The target is translation initiation factor 6 from Archaea.

Target sequence: MNFQRLDLFGTQTIGVYLSTSNEYALVPHNLEEKEINAIEDTLEVKTIKTTVGESNLLGSLTEINSNGIIVSGIATEDEIDTIKENGLNFGVISEKMNTSGNLVLANDKLALTHPDLPKEELEKVEDVLDVEVIRTSISGIKTVGSAAVITNKGILLHPMVRDEKITEISNQLGIKADVGTVNYGMPLIGSGMVANDNGFLVGSRTTGPELGRLEEILYNEEV

Starting minibinder: GKEAVIKQLAVQFNVDPSDVKYDPDTDEAKIETAPGKYVRVPVAVTDAGDVVLMGKLEVIDESEY

In silico complex, binder last:
């Protein structure tokens, strides 16, 4: 499993800018070659350069797994065409609840979603990403994609999640679950990093203990 | 500060800082994402000063901007 520290645009909130599966990552156009290389080498992916709603917020506005991609309804037709050229199943979340990457946190089998996501949008998530969906919040945060990061092996949760909820999530997902931080104590883990089964990227202030916790929870299948 | 939050949001939304309005009392941002197109979103600012979107991105009219 690989890792690197990476800041983007002078900030550590790299999870708002990047969205990744095990094969592809969506990235902003204006990244430097060294940043693209770090992403591709660490995550073992090909990058797709795009915007969503003309913004750089690819992490907040998309969710991707090995089966498909859910994109915010503010995406333009040209952005959709760019994303679809890479052969992924494709769906759009309506404009009313349109931060798709914040609303949905998915691996290849299961997803957590915002508890208020309408049934029709939930069914779209299930179909496009080929997952079972569980409505929940994480430490009171309904935008579950900002409060956690998931792989096919584990989920790292906002540090204020209680033991009972950790156990519940672990049982529902069938993977290891525990709490942690990135970026020197930042609790909004999904906004502060990106991860897939091959590796993770975190901001430059991430400490050695935080790195060890990430590896233990997201990649170590031992209980 | 307020100016640093606006600068980060401008980078996130790929706009000029003059197109971003941020209210630190409500932690709400309003952004002109393209000419005549506006959005509103709640944000959080971390202790390190990093800006994160904390809710839905709502399309709004100019009268609300």
């Amino acid at each position: 499993m690989n890792f690197q520290r990476l800041d983007l645009f002078g900030t550590q909130t790299i999870g708002v800018y990047l969205s990744t599966s095990n094969e592809y990552a969506l990235v902003p156009h204006n990244l430097e070659e060294k940043e693209i290389n770090a992403i591709e080498d660490t995550l073992e992916v090909k990058t797709i350069k795009t915007t969503v709603g003309e913004s750089n917020l690819l992490g907040s506005l998309t969710e991707i797994n090995s089966n498909g991609i859910i994109v915010s309804g503010i995406a333009t037709e040209d952005e959709i065409d760019t994303i679809k050229e890479n052969g992924l199943n494709f769906g759009v979340i309506s404009e009313k609840m349109n931060t798709s990457g914040n609303l949905v946190l998915a691996n290849d089998k299961l997803a957590l979603t915002h508890p208020d996501l309408p049934k029709e949008e939930l069914e779209k998530v299930e179909d496009v990403l080929d997952v079972e969906v569980i409505r929940t919040s994480i430490s009171g945060i309904k935008t579950v994609g900002s409060a956690a990061v998931i792989t096919n092996k584990g989920i790292l949760l906002h540090p204020m999640v209680r033991d009972e909820k950790i156990t519940e999530i672990s049982n529902q997902l069938g993977i290891k679950a525990d709490v942690g931080t990135v970026n020197y104590g930042m609790p909004l883990i999904g906004s502060g990093m990106v991860a897939n089964d091959n590796g993770f990227l975190v901001g430059s202030r991430t400490t050695g203990p935080e790195l060890g916790r990430l590896e233990e929870i997201l990649y170590n299948e031992e209980v | 500060g307020k100016e640093a939050v606006i600068k980060q949001l401008a980078v996130q939304f790929n706009v000029d800082p003059s197109d971003v309005k941020y209210d630190p009392d409500t932690d709400e941002a309003k952004i002109e994402t393209a000419p005549g197109k506006y959005v509103r979103v709640p944000v959080a600012v971390t202790d390190a000063g990093d800006v994160v979107l904390m809710g839905k991105l709502e399309v709004i009219d100019e009268s609300e901007y």

Every structure and binding outcome here is a prediction, and none has been checked by experiment.

Step 1. With the starting binder as the template, what do Phe13Tyr, Val51Ala and Leu57Ile do?

Result: Computed binding goes down. Binder Ile57 reaches target Leu61 but gives up target Thr99, which binder Leu53 picks up. Binder Tyr13 adds target Ser55, while the adjacent Asn14 loses its hydrogen bond to the backbone of target Glu54. Position 51 loses a marginal contact. No single change can be blamed, and none is kept.

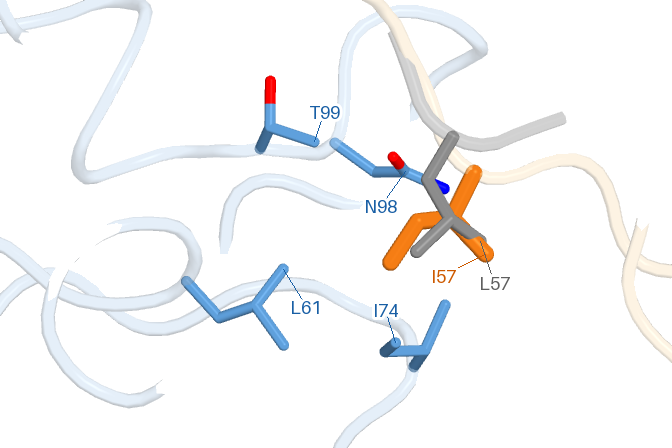
Leu57Ile beside target Leu61, Ile74, Asn98 and Thr99, with the old side chain gray, the new one orange and target residues blue. Dashes in these pictures mark polar contacts in a single prediction; only those that persist from model to model count as bonds in the text.

Step 2. What follows from three loop changes, Ala34Arg, Ala48Asp and Leu57Phe?

Result: The modelled interaction gets stronger, and this becomes the template. Where alanine only grazed target Arg205, binder Asp48 forms a salt bridge, and it also hydrogen bonds to target Gln12. Binder Phe57 spreads beyond target Ile74 and Thr99 onto target Leu57, Leu61 and Asn98. Binder Arg34 only brushes target Glu54. Charge pairing and broader packing look helpful, but the three changes come together.

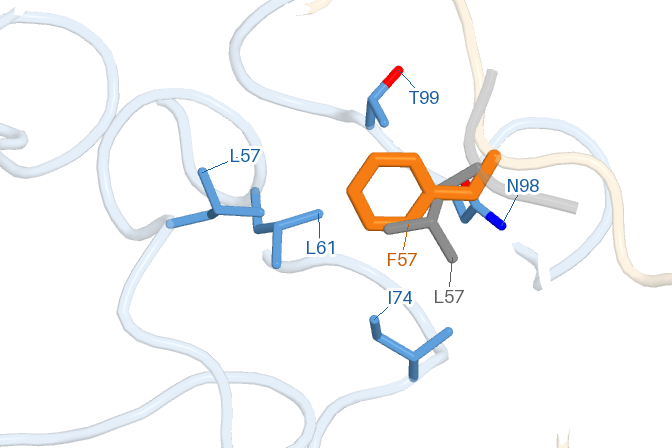
Leu57Phe among target Leu57, Leu61, Ile74, Asn98 and Thr99.

Step 3. How does the template respond to Gln8Tyr, Asn14Glu and Ala44Met?

Result: It is far less likely to bind, by the model, which finds no reliable placement. In the template, binder Gln8 rests on target Thr11, binder Asn14 bonds to the backbone of target Glu54, and binder Ala44 skims target Leu188. A glutamate near target Glu54 might be repelled, though that is conjecture.

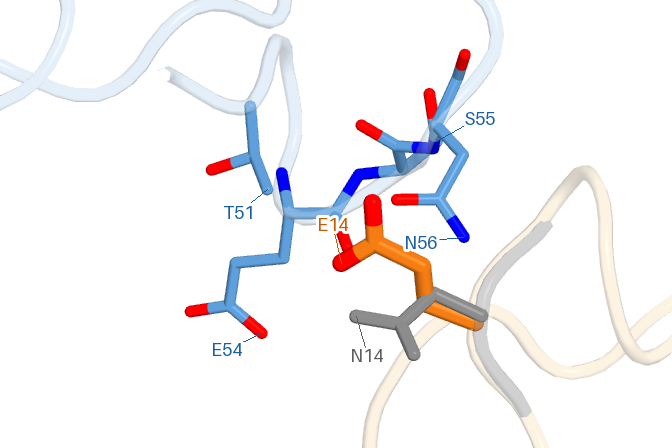
Asn14Glu, laid onto the template's pose, near target Glu54, Ser55 and Asn56.

Step 4. What about Gln12Lys, Val52Tyr and Leu53Ile?

Result: Computed binding drops sharply. On the binder's first helix, Lys12 gains hydrogen bonds to target Thr13 and Tyr17, and on its fourth strand Tyr52 gains one to target Asn183. Yet binder Ile53 nearly leaves target Leu57, and binder Asp48 and Asp50 lose contacts. The new bonds apparently cannot pay for a disturbed fit.

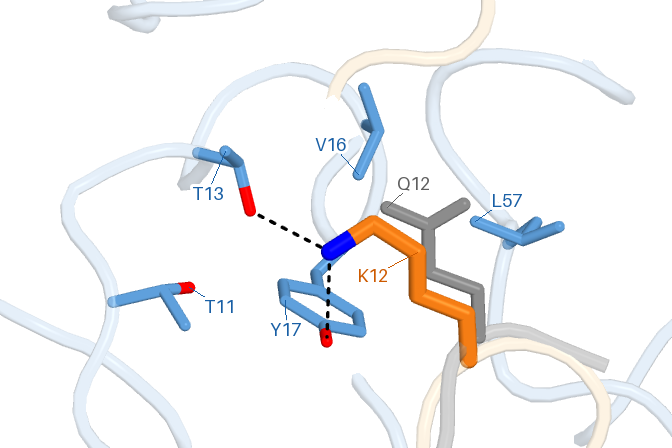
Gln12Lys beside target Thr13, Val16, Tyr17 and Leu57.

Step 5. What does Met54Ala do alone?

Result: The modelled interaction gets much weaker. The binder's loop methionine lies against target Leu188 and makes a backbone hydrogen bond to target Thr143. Alanine keeps neither, the binder shifts, and its Asp50 and Phe57 lose hydrogen bonds. The long nonpolar side chain probably helps seat the surrounding stretch.

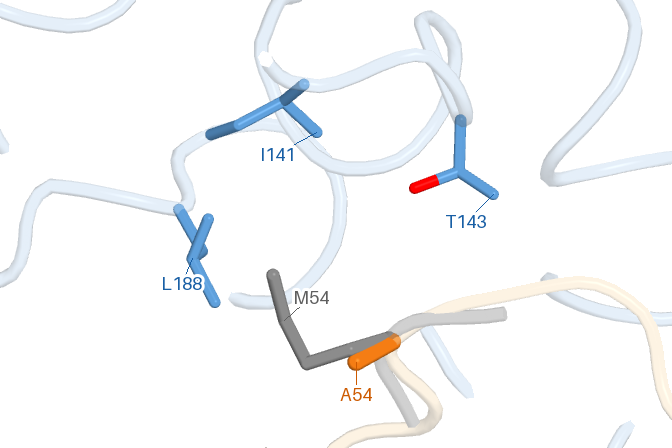
Met54Ala near target Ile141, Thr143 and Leu188.

Step 6. Where do Val11Ala and Thr46Phe lead?

Result: By the model, this variant is far less likely to bind, and its position is uncertain. In the template, binder Val11 touches target Phe9 from the helix, and binder Thr46 touches target Met186 from the third strand. Lost packing at one site or crowding at the other could be responsible.

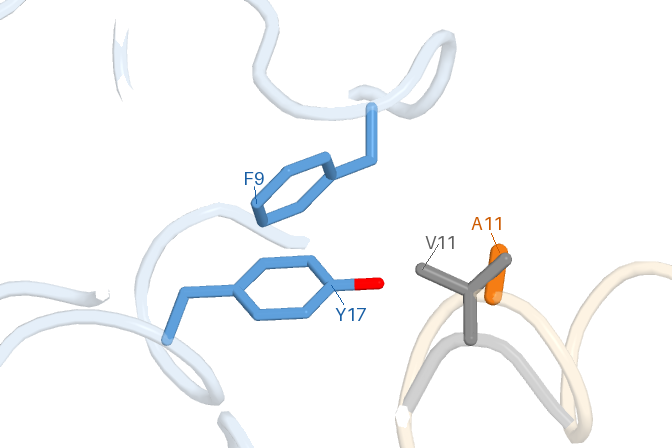
Val11Ala beside target Phe9 and Tyr17.

Step 7. What difference does one hydroxyl make, in Phe57Tyr?

Result: Computed binding falls steeply. The ring keeps most of its partners but loses target Leu57, and farther away the binder's Asp48 and Asp50 lose contacts. This largely nonpolar patch seems to accommodate the added polar group poorly.

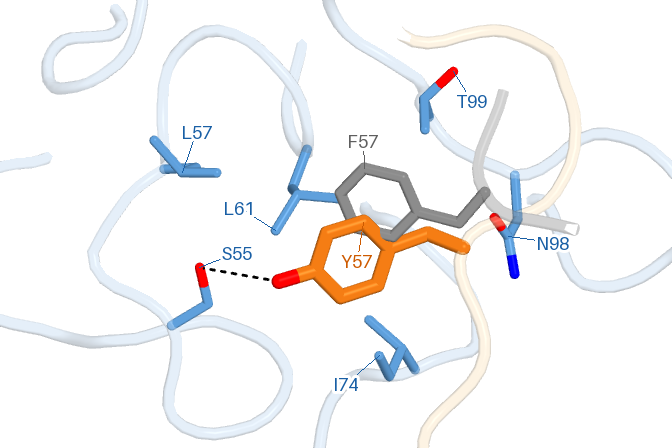
Phe57Tyr among target Ser55, Leu57, Leu61, Ile74, Asn98 and Thr99.

Step 8. How do Gln8Glu, Asn14Phe and Asp48Glu fare?

Result: The modelled interaction becomes far weaker, with no dependable structure to inspect. Phenylalanine cannot supply the side-chain hydrogen bond that binder Asn14 gives to target Glu54. That is one possible cause, but the contacts with target Thr11, Gln12 and Arg205 are at stake too.

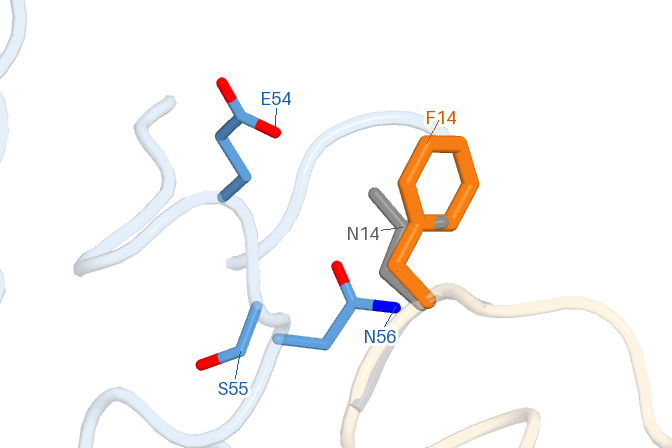
Asn14Phe, laid onto the template's pose, near target Glu54, Ser55 and Asn56.

Step 9. What happens with Thr46Val, Leu53Ser and Phe57Gln?

Result: Binding is much less likely, by the model, and no arrangement is convincing. The template's Leu53 and Phe57 both cover target Leu57, so making both polar plausibly strips away hydrophobic packing. The valine's effect near target Met186 cannot be separated out.

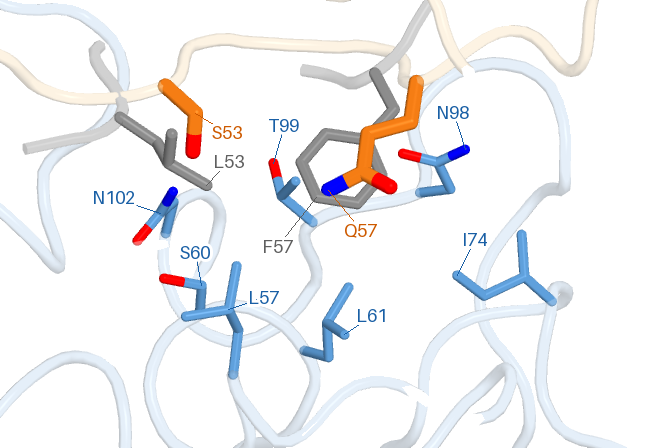
Phe57Gln and Leu53Ser near target Leu57, Leu61, Ile74 and Asn102.

Step 10. What if Asp48Ala and Phe57Leu restore two starting residues?

Result: Computed binding is about level, and the template stays. The salt bridge to target Arg205 disappears, as does the ring's contact with target Leu57 and Leu61, though leucine retains target Ile74, Asn98 and Thr99. This cautions against crediting step 2 to its most visible contacts. Only binder Arg34 separates this variant from the start, and its faint contact offers little explanation.

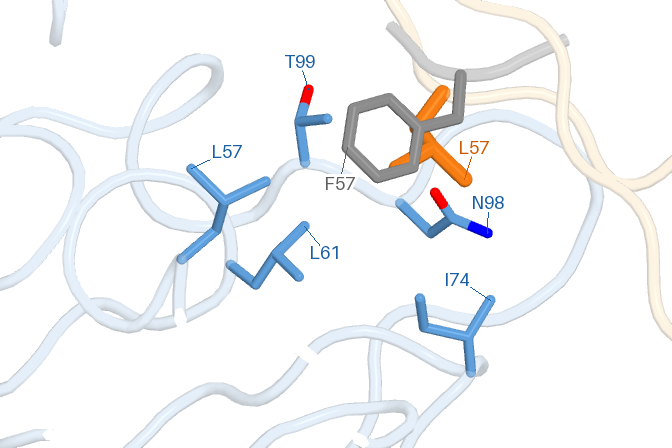
Phe57Leu among target Leu57, Leu61, Ile74, Asn98 and Thr99.

Step 11. What does Lys56Ser do by itself?

Result: The design is more likely to bind, by the model, and becomes the template. Like lysine, this loop serine touches target Met97, but it adds a hydrogen bond to the backbone of target Asn98. A short polar side chain seems well placed to meet that backbone.

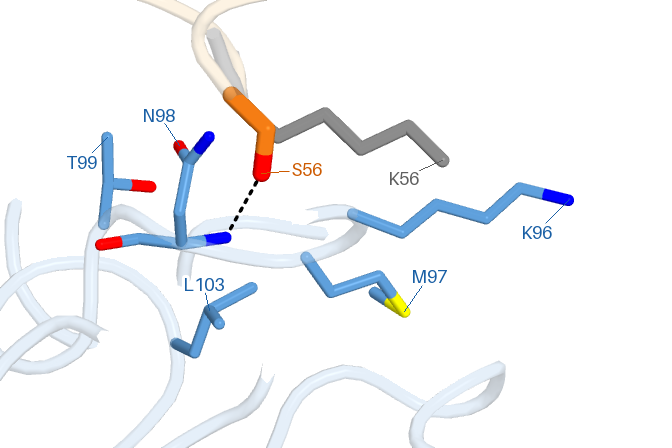
Lys56Ser beside target Lys96, Met97, Asn98 and Thr99.

Step 12. What comes of Asp48Tyr with Ser56Asn?

Result: The modelled interaction is essentially unchanged, so neither is kept. Binder Asn56 adds hydrogen bonds to target Thr99. Binder Tyr48 exchanges its salt bridge and hydrogen bond for packing against target Tyr184 and Arg205. A gain may cancel a loss, or both may matter little.

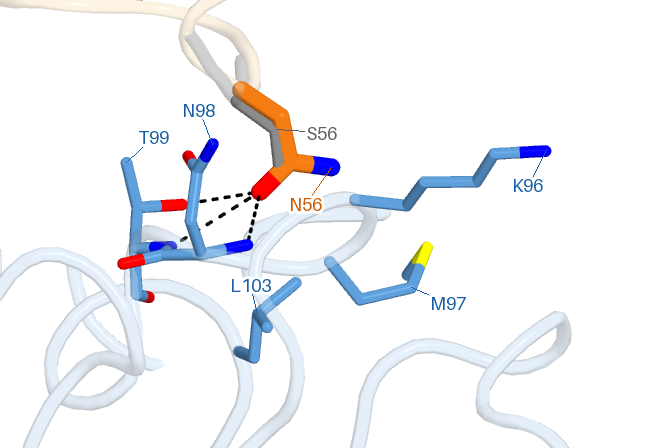
Ser56Asn beside target Met97, Asn98, Thr99 and Leu103.

Step 13. How does the template take Val11Lys, Asp50Lys and Phe57Leu?

Result: Computed binding goes far down. Binder Lys11 loses target Tyr17, binder Lys50 loses target Thr11 and the bond to the backbone of target Gln12, and binder Leu57 covers less than the ring. Since leucine is tolerated in step 10, the lysines are the likelier cause.

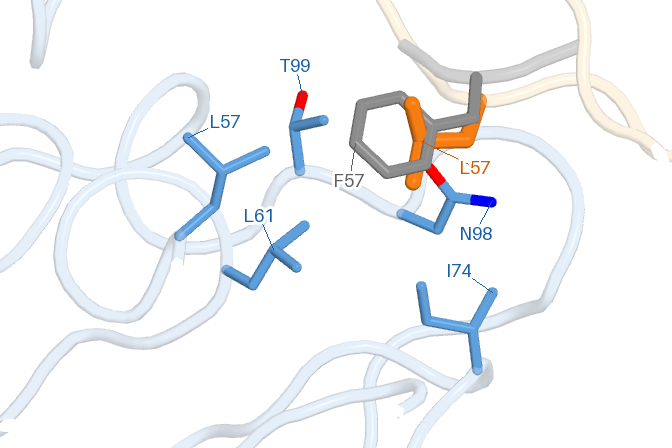
Phe57Leu near target Leu57, Leu61, Ile74, Asn98 and Thr99.

Step 14. What is the effect of Arg34Met and Val52Pro?

Result: The model makes binding far less likely and cannot settle on a placement. Binder Val52 sits in a strand against target Thr13, Leu188 and Ser191, whereas binder Arg34 hardly meets the target. Proline lacks the backbone NH that strands use for pairing, making it the stronger suspect.

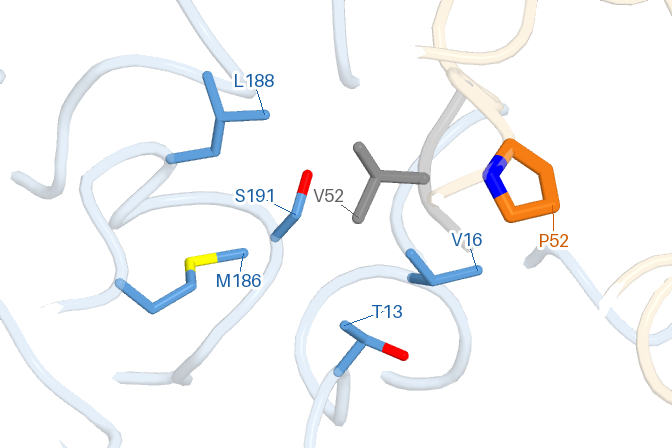
Val52Pro, laid onto the template's pose, near target Thr13, Leu188 and Ser191.

Step 15. What do Gln12Tyr, Asp50Lys and Val52Ile bring?

Result: The modelled interaction weakens greatly. Binder Tyr12 keeps glutamine's contacts and adds a hydrogen bond to target Thr13, but binder Lys50 almost disengages, and binder Ile52 trades valine's partners for target Met186. Binder positions 8, 11 and 46 also lose contacts. Asp50Lys has now accompanied two large predicted losses, in neither case alone.

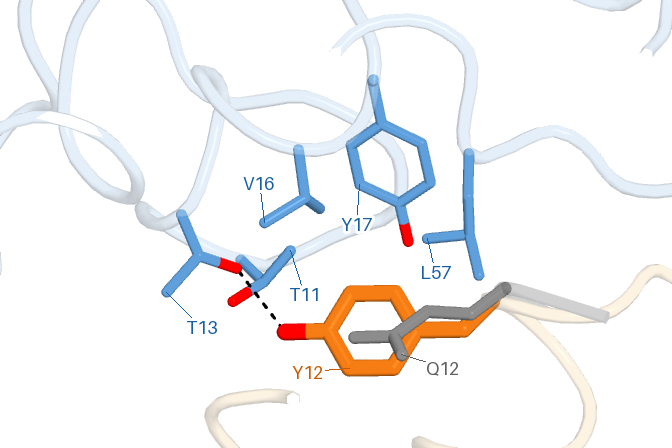
Gln12Tyr beside target Thr13, Val16, Tyr17 and Leu57.

Step 16. And what of Gln12Glu with Asp48Glu?

Result: Computed binding declines. Binder Glu12 keeps its backbone bond with target Asn56 but loses target Val16. Binder Glu48 keeps the salt bridge but not the hydrogen bond to target Gln12, and binder Thr46 and Asp50 lose contacts. Charge in a fairly nonpolar spot, or extra length at 48, may be the cost.

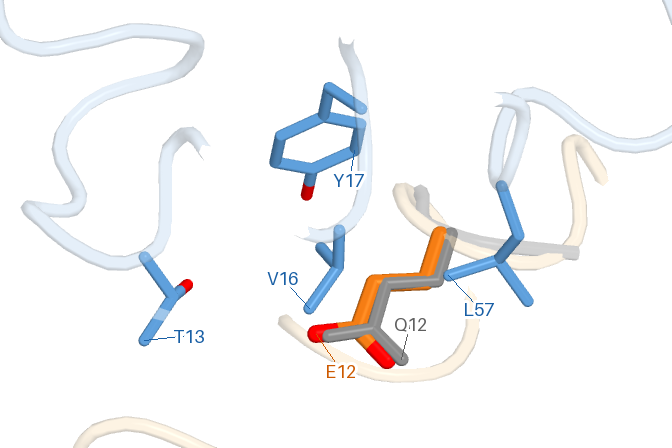
Gln12Glu beside target Thr13, Val16, Tyr17 and Leu57.

Step 17. How do Pro35Leu and Ser56Gln play out?

Result: Computed binding goes up, and both are kept. Proline had no lasting contact, whereas binder Leu35 reaches from its loop to target Gly53, Glu54 and Thr76. Binder Gln56 retains serine's contacts, hydrogen bonds to target Thr99 and touches target Leu103, although binder Val52 loses target Thr13. Greater reach at either changed position could explain the gain.

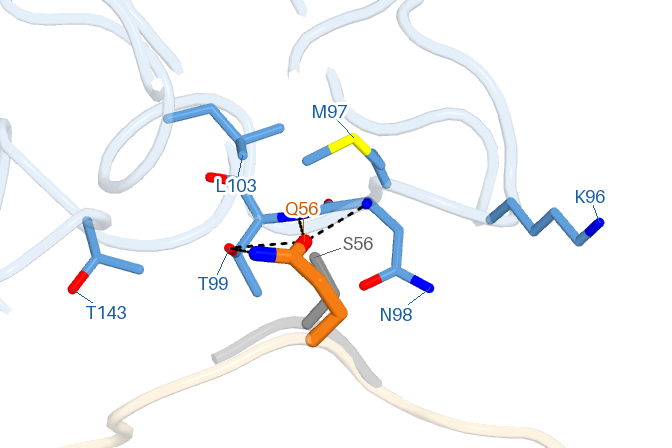
Ser56Gln beside target Met97, Asn98, Thr99 and Leu103.

This is the best design overall, far more likely to bind than the start, by the model, and with a confidently predicted interface. It carries Ala34Arg, Pro35Leu, Ala48Asp, Lys56Gln and Leu57Phe.

Final binder: GKEAVIKQLAVQFNVDPSDVKYDPDTDEAKIETRLGKYVRVPVAVTDDGDVVLMGQFEVIDESEY

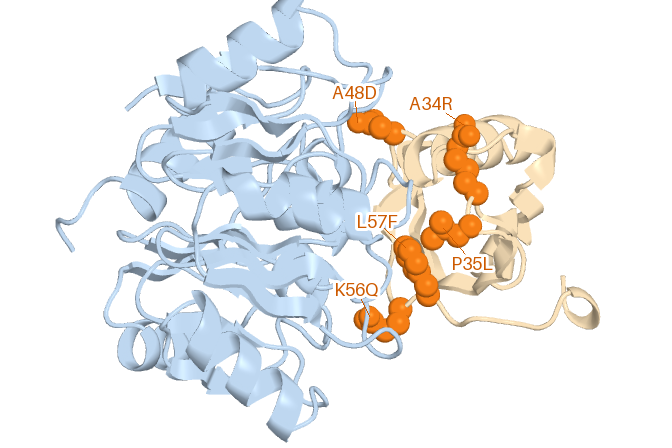
The whole final complex, with the target pale blue, the binder pale orange and side chains that differ from the start as orange spheres.

So what does this target want from a binder? The predictions favor nonpolar side chains along the binder's fourth strand and the following loop: Val52 and Met54 against target Leu188, Leu53 against target Leu57, and phenylalanine or leucine at 57 against target Ile74. At binder position 56 they favor a neutral polar side chain that bonds to the backbone of target Asn98. Positions 54, 56 and 57 have the clearest evidence, each having been changed alone.

On the binder's helix and just beyond, the predictions favor keeping Val11, Gln12 and Phe13 against target Phe9, Tyr17 and Leu57, with backbone bonds to target Asn56, and keeping Asn14 bonded to target Glu54. Elsewhere they favor binder Asp50 by target Gln12, and possibly binder Leu35 by target Thr76. The salt bridge from binder Asp48 appears dispensable.

They disfavor trimming binder Met54 to alanine and adding a hydroxyl to binder Phe57. Less certainly, because the changes come in groups, they disfavor charge at binder positions 11 and 12, lysine at 50, proline or extra bulk at 52, and polar replacements at 53 and 57.